The target was a MarR family winged helix-turn-helix transcriptional regulator.

Target sequence: MDNNLTVSQAYVIDFICMEGKEKDIFQKDLEKEFDLKRSSVSLMLNNMEKSGLIQRVPVAEDARLKKIILTEKAIMLNKSISNAINSIENKLSENITLEEINVFYKVLDKIRNNLE

Starting nanobody (VHH), numbered sequentially along the chain: EVQLQESGGGLVQAGGSLRLSCAASGSLRGFLLLGWYRQAPGKQREVVAVILSGGKTKYVDSVKGRFTISRDNAKNTVYLQMNSLKPEDTAVYYCNVRYRNDLFRNEWGKGTLVTVSS

All structures and outcomes here reflect a computational prediction of the interface, and none was measured in the laboratory.

The first mutant of the nanobody carried L to M at position 34 (CDR1), G to S at position 54 (CDR2) and N to Q at position 106 (CDR3). Predicted binding was essentially unchanged, so the starting design remained the running best. Neither molecule could be placed reliably on the target, leaving no contacts to compare.

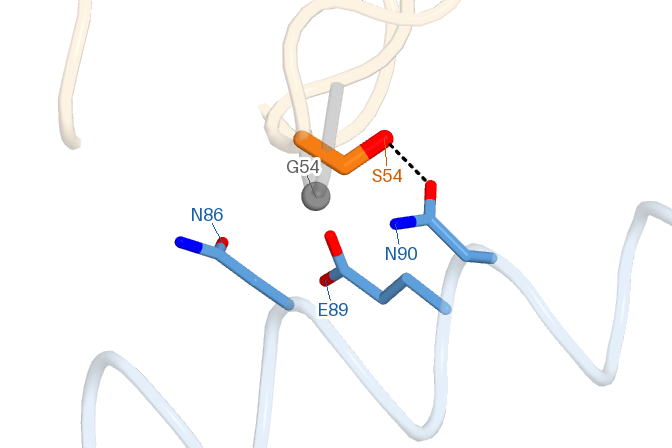
G to S at binder position 54, with target N86, E89 and N90 (old side chain gray, new side chain orange, target residues blue). Throughout, dashed lines are the polar contacts of just the one model drawn; a bond that most other predictions lack is treated as absent in the text.

Combining R to S at position 29 and L to N at position 33, both in CDR1, with R to V at position 98 in CDR3 was predicted to impair binding. The mutant gave up two positive charges and a leucine, but without a dependable pose the loss could not be traced to any one mutation.

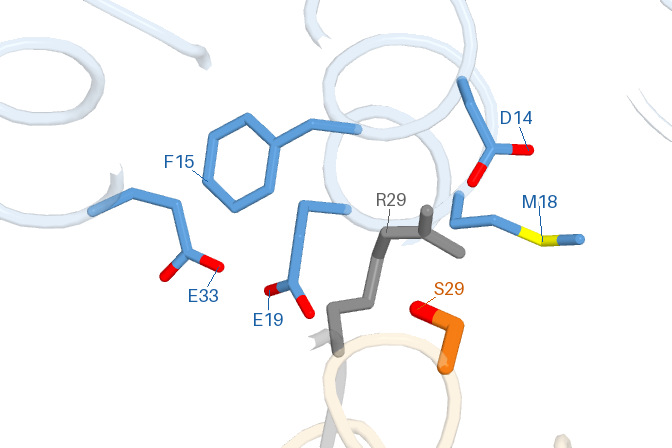
R to S at binder position 29, with target D14, F15, M18, E19 and E33.

G to E at position 30 (CDR1), together with V to F at position 50 and Y to F at position 59 (CDR2), made little difference to predicted binding. With an added carboxylate, a bulkier hydrophobic side chain and one hydroxyl fewer, the binding mode was still unresolved.

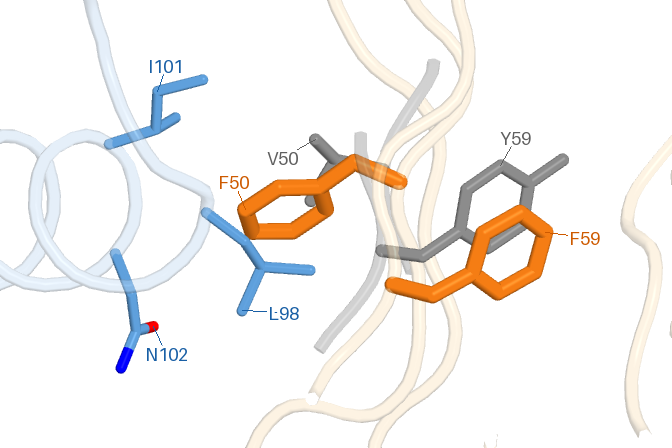
V to F at binder position 50 and Y to F at position 59, with target L98, I101 and N102.

A CDR2 mutant with G to D at position 54, K to V at position 56 and K to Q at position 58 was predicted to bind more weakly than the running best. All three mutations made the loop more negative, which may have been unfavorable, although no trustworthy contacts were available to support that reading.

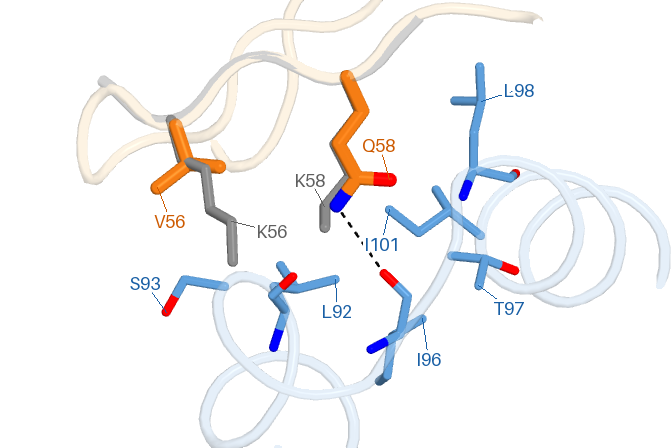
K to Q at binder position 58 and K to V at position 56, with the old binder overlaid on the new pose beside target S93, I96, L98 and I101.

With L to S at position 32 (CDR1), G to F at position 54 (CDR2) and R to S at position 98 (CDR3), predicted binding was weaker. The pose remained uncertain. Two unfavorable mutants had now lost binder R98, suggesting a role for the arginine without isolating it.

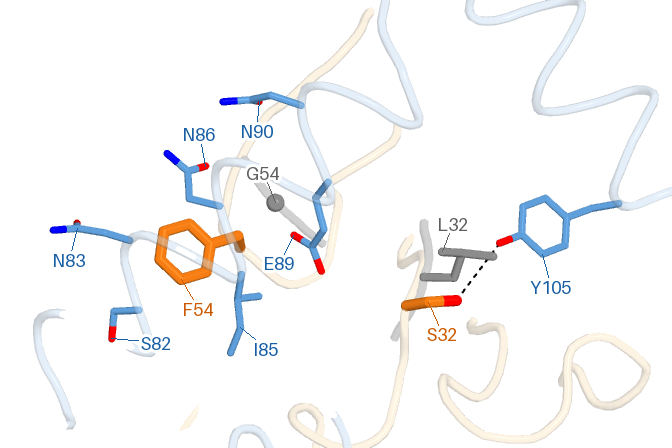
G to F at binder position 54 and L to S at position 32, with target I85, N86, E89, N90 and Y105.

R to K at position 29 and L to F at position 32 (CDR1), plus F to L at position 104 (CDR3), left predicted binding about level. Each mutation preserved the charge or hydrophobic character of its site, and no well-defined complex emerged.

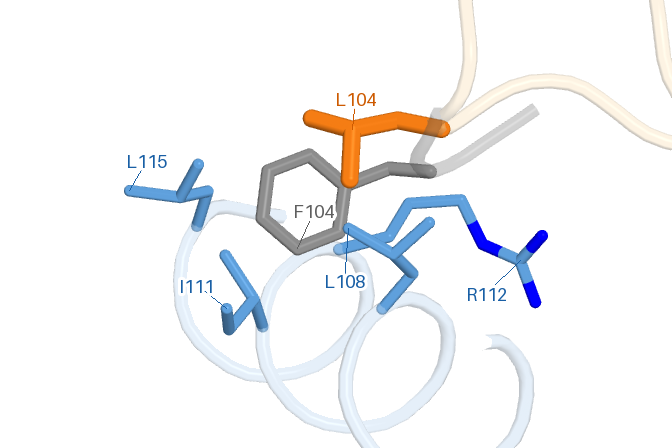
F to L at binder position 104, with target L108, I111, R112 and L115.

On its own, Y to Q at position 59 had no appreciable effect on predicted binding. The aromatic ring at this CDR2 site therefore seemed dispensable, at least in a binder that had no settled orientation on the target.

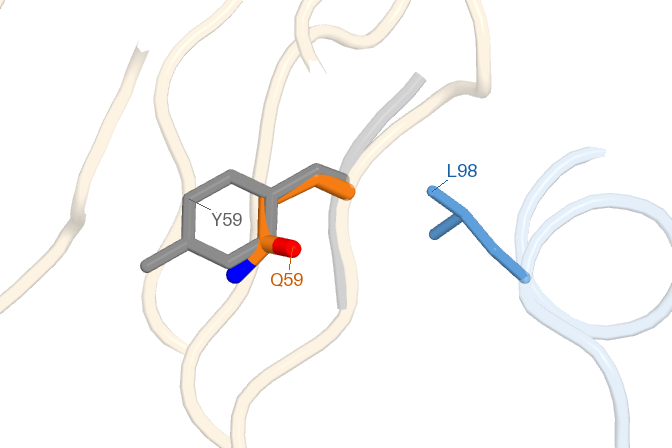
Y to Q at binder position 59, with target L98.

The single mutant N to D at position 106 was predicted to bind about as well as the running best. Exchanging this CDR3 amide for a similarly sized carboxylate added a negative charge but left the placement of the binder ambiguous.

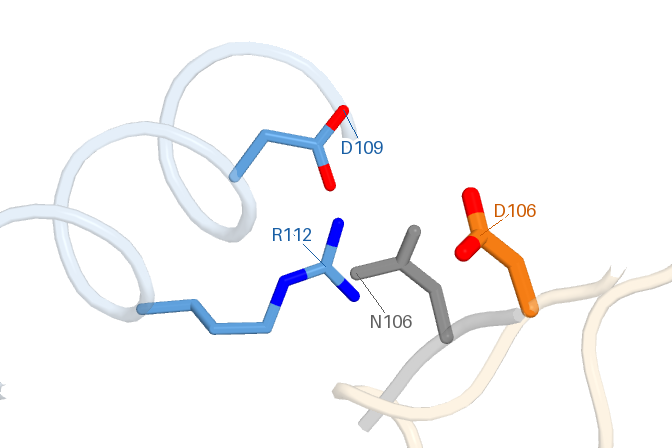
N to D at binder position 106, with target D109 and R112.

G to E at position 54 (CDR2), with R to N at position 98 and F to Y at position 104 (CDR3), was predicted to impair binding. No reliable contacts explained the result. Every mutant lacking binder R98 had so far fared worse, though always in the company of other mutations.

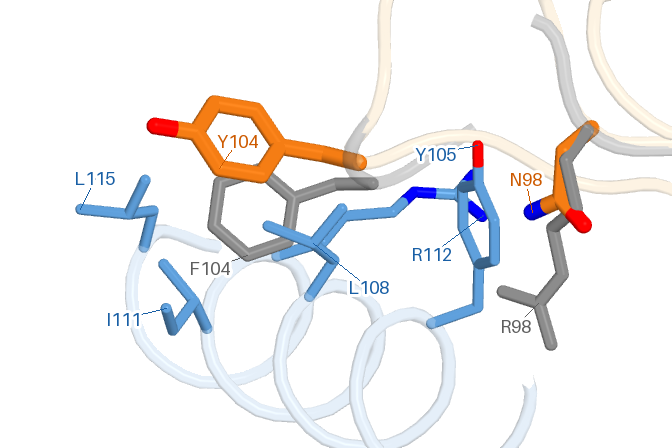
F to Y at binder position 104 and R to N at position 98, with the old binder overlaid on the new pose beside target Y105, L108, I111 and R112.

A CDR1 mutant combined S to P at position 27, R to M at position 29 and G to E at position 30, and its predicted binding was much the same. Adding proline and removing glycine can stiffen a loop, but the pose stayed undefined. The starting design was still the running best.

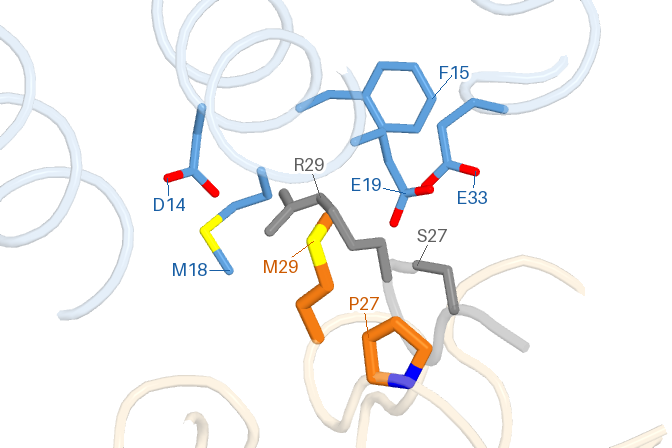
R to M at binder position 29 and S to P at position 27, with target D14, F15, M18, E19 and E33.

The CDR3 mutant with N to F at position 101, D to S at position 102 and N to Q at position 106 was predicted to bind far more tightly, and it became the running best. The complex was now well defined. Binder F101 packed against target Y11 and F34, binder S102 touched and hydrogen-bonded to target D35, and binder Q106 hydrogen-bonded to target D109.

The phenyl ring plausibly suited the aromatic patch better than asparagine had, while serine may have relieved repulsion between two aspartates. No single mutation could be credited, although Q106 had appeared in the first mutant without evident benefit.

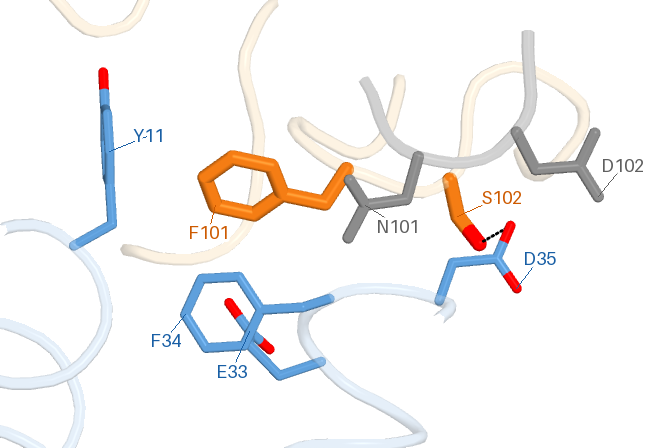
N to F at binder position 101 and D to S at position 102, with target Y11, E33, F34 and D35.

On this background, K to G at position 56 (CDR2), with F to Y at position 101 and F to G at position 104 (CDR3), made predicted binding much weaker, and the mutant was discarded. It no longer had a credible pose. In the running best, binder F104 lay against target L108, I111 and R112 and made a backbone hydrogen bond to R112, whereas binder K56 only grazed target N90 and S93. Removing the F104 ring probably cost hydrophobic packing and loosened the loop, but the new hydroxyl at position 101, whose ring had rested on target Y11 and F34, or the loss of lysine could also have contributed.

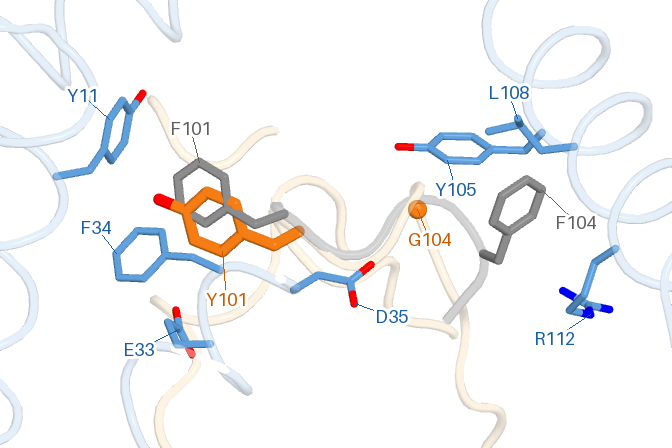
F to Y at binder position 101 and F to G at position 104, with the mutant overlaid on the earlier pose beside target Y11, F34, L108 and R112.

Three adjacent CDR2 mutations, L to W at position 52, S to R at position 53 and G to S at position 54, were predicted to improve binding and were carried forward. Binder L52 had scarcely reached target S93, whereas the larger W52 packed against both S93 and I101. Binder S53 had hydrogen-bonded to target E89; R53 instead formed a salt bridge with target D14, hydrogen-bonded to S82 and N86, and lay along I85 and N86. Binder G54 had only brushed target E89 and N90, while S54 contacted N86 and hydrogen-bonded to N90.

Elsewhere, binder L32 and R100 gained contact with target E89, and binder K56 gained a hydrogen bond to target S93. The larger side chains appeared to reach target surface that the old loop had left unused, though their individual shares were not separated.

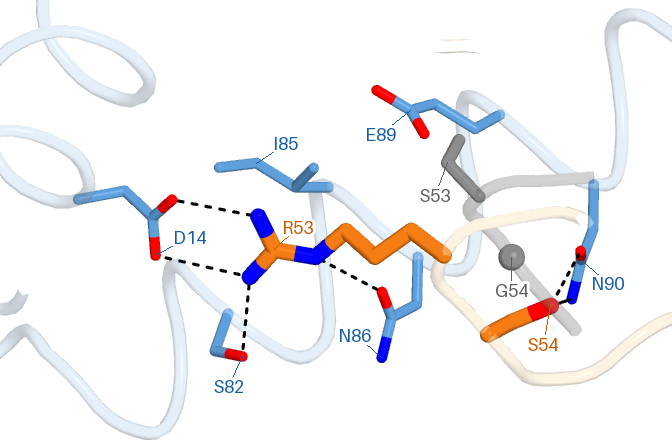
S to R at binder position 53 and G to S at position 54, with target D14, S82, I85, N86, E89 and N90.

After R to W at position 29 in CDR1, predicted binding was stronger, and this mutant became the running best. The arginine had contacted target F15 and M18 and formed a salt bridge with E19. Tryptophan gave up that ion pair but covered target Y11, F15, M18, E19, E33 and F34 and hydrogen-bonded to D14. Neighboring binder G30 also gained a backbone hydrogen bond to target E33. A broad indole with one hydrogen-bond donor apparently suited this patch of aromatic and acidic residues better than a flexible cation did.

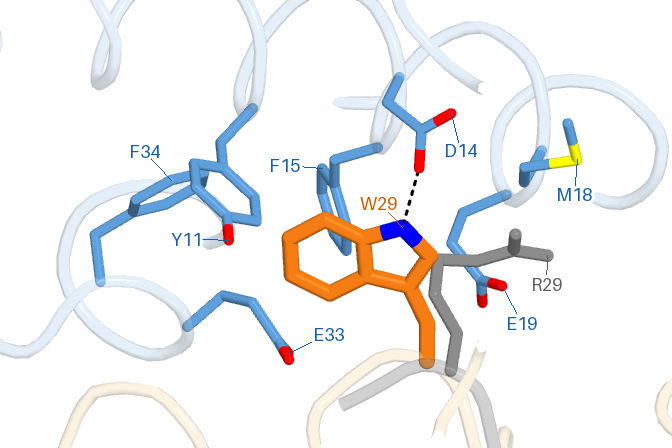
R to W at binder position 29, with target Y11, D14, F15, M18, E19, E33 and F34.

The mutant carrying L to M at position 32 (CDR1), with R to T at position 98 and F to E at position 104 (CDR3), was predicted to bind more weakly and was not kept. Binder M32 lost the leucine's contact with target E89 and only skimmed Y105. Binder T98 still met target Y105 but could not replace the salt bridge to D109. Binder E104 made a backbone hydrogen bond to target R112, yet lost the ring's packing against L108, I111 and R112 and brought a negative charge close to target D35.

New contacts from binder L33, W52 and R53 to target I101, I96 and E89, respectively, came alongside losses between binder W29 and target E19 and between binder R53 and target S82 and I85. Poorer charge matching and the missing ring were plausible causes of the decline.

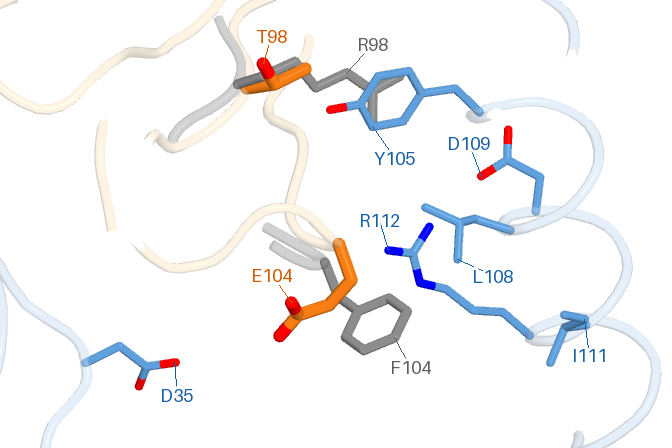
F to E at binder position 104 and R to T at position 98, with target D35, Y105, L108, D109, I111 and R112.

Y to W at position 59 in CDR2 left predicted binding effectively unaltered, and the running best was retained. Both rings made only glancing contact with target L98. Together with the earlier neutral mutants bearing glutamine or phenylalanine here, this suggested a peripheral, tolerant site.

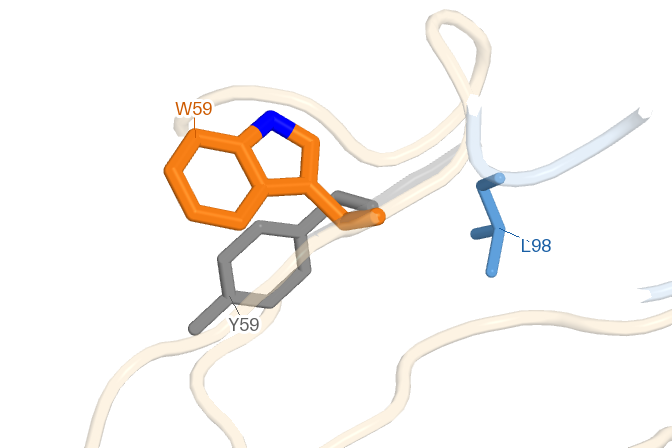
Y to W at binder position 59, with target L98.

Introduced alone, R to T at position 98 in CDR3 was predicted to impair binding and was not adopted. Threonine kept the packing against target Y105 and added a hydrogen bond to it, but the salt bridge with target D109 disappeared. Binder Q106 also exchanged its hydrogen bond to D109 for contact with Y105, and binder K58 lost its contact with target I101. The new interactions apparently could not compensate for releasing D109. This isolated the value of the arginine and agreed with the earlier mutants bearing valine, serine or asparagine here.

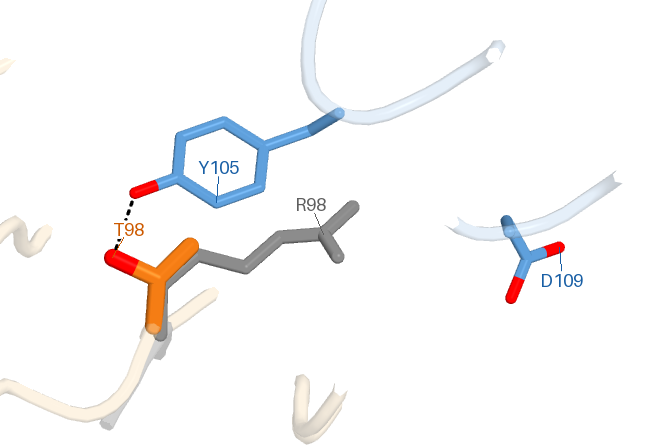
R to T at binder position 98, with target Y105 and D109.

The best design overall was the mutant that added W29 to the previously retained W52, R53, S54, F101, S102 and Q106. It had a confidently modelled interface and was predicted to bind far more tightly than the starting nanobody.

Final sequence: EVQLQESGGGLVQAGGSLRLSCAASGSLWGFLLLGWYRQAPGKQREVVAVIWRSGKTKYVDSVKGRFTISRDNAKNTVYLQMNSLKPEDTAVYYCNVRYRFSLFRQEWGKGTLVTVSS

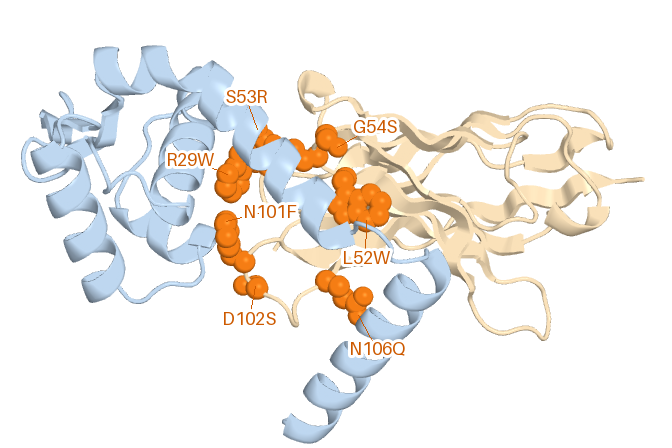
The whole final complex, with the target pale blue, the binder pale orange and side chains that differ from the start as orange spheres.

Taken together, the predictions favored aromatic side chains on the target's exposed helical surfaces. Binder W29 and F101 shared the patch around target Y11 and F34, binder F104 covered target L108, I111 and R112, and binder W52 reached target S93 and I101. Aliphatic residues extended this packing, with binder L103 against target F104 and L108, and binder V47 and V50 against target L98. Around these patches, the favored design paired arginines with acids: binder R53 with target D14, R98 with D109, and R100 with E89. Neutral polar side chains supplied hydrogen bonds, from binder S54 to target N90, S102 to D35, and Q106 to D109.

The preferences for W29 and R98 were the best supported, because single mutants isolated them; the others rested on grouped mutations or modelled contacts alone. The predictions argued against replacing binder R98 and, less directly, against glycine or glutamate at position 104, acidic side chains near target D35, and a more negative CDR2. Varying binder position 59 offered no predicted gain.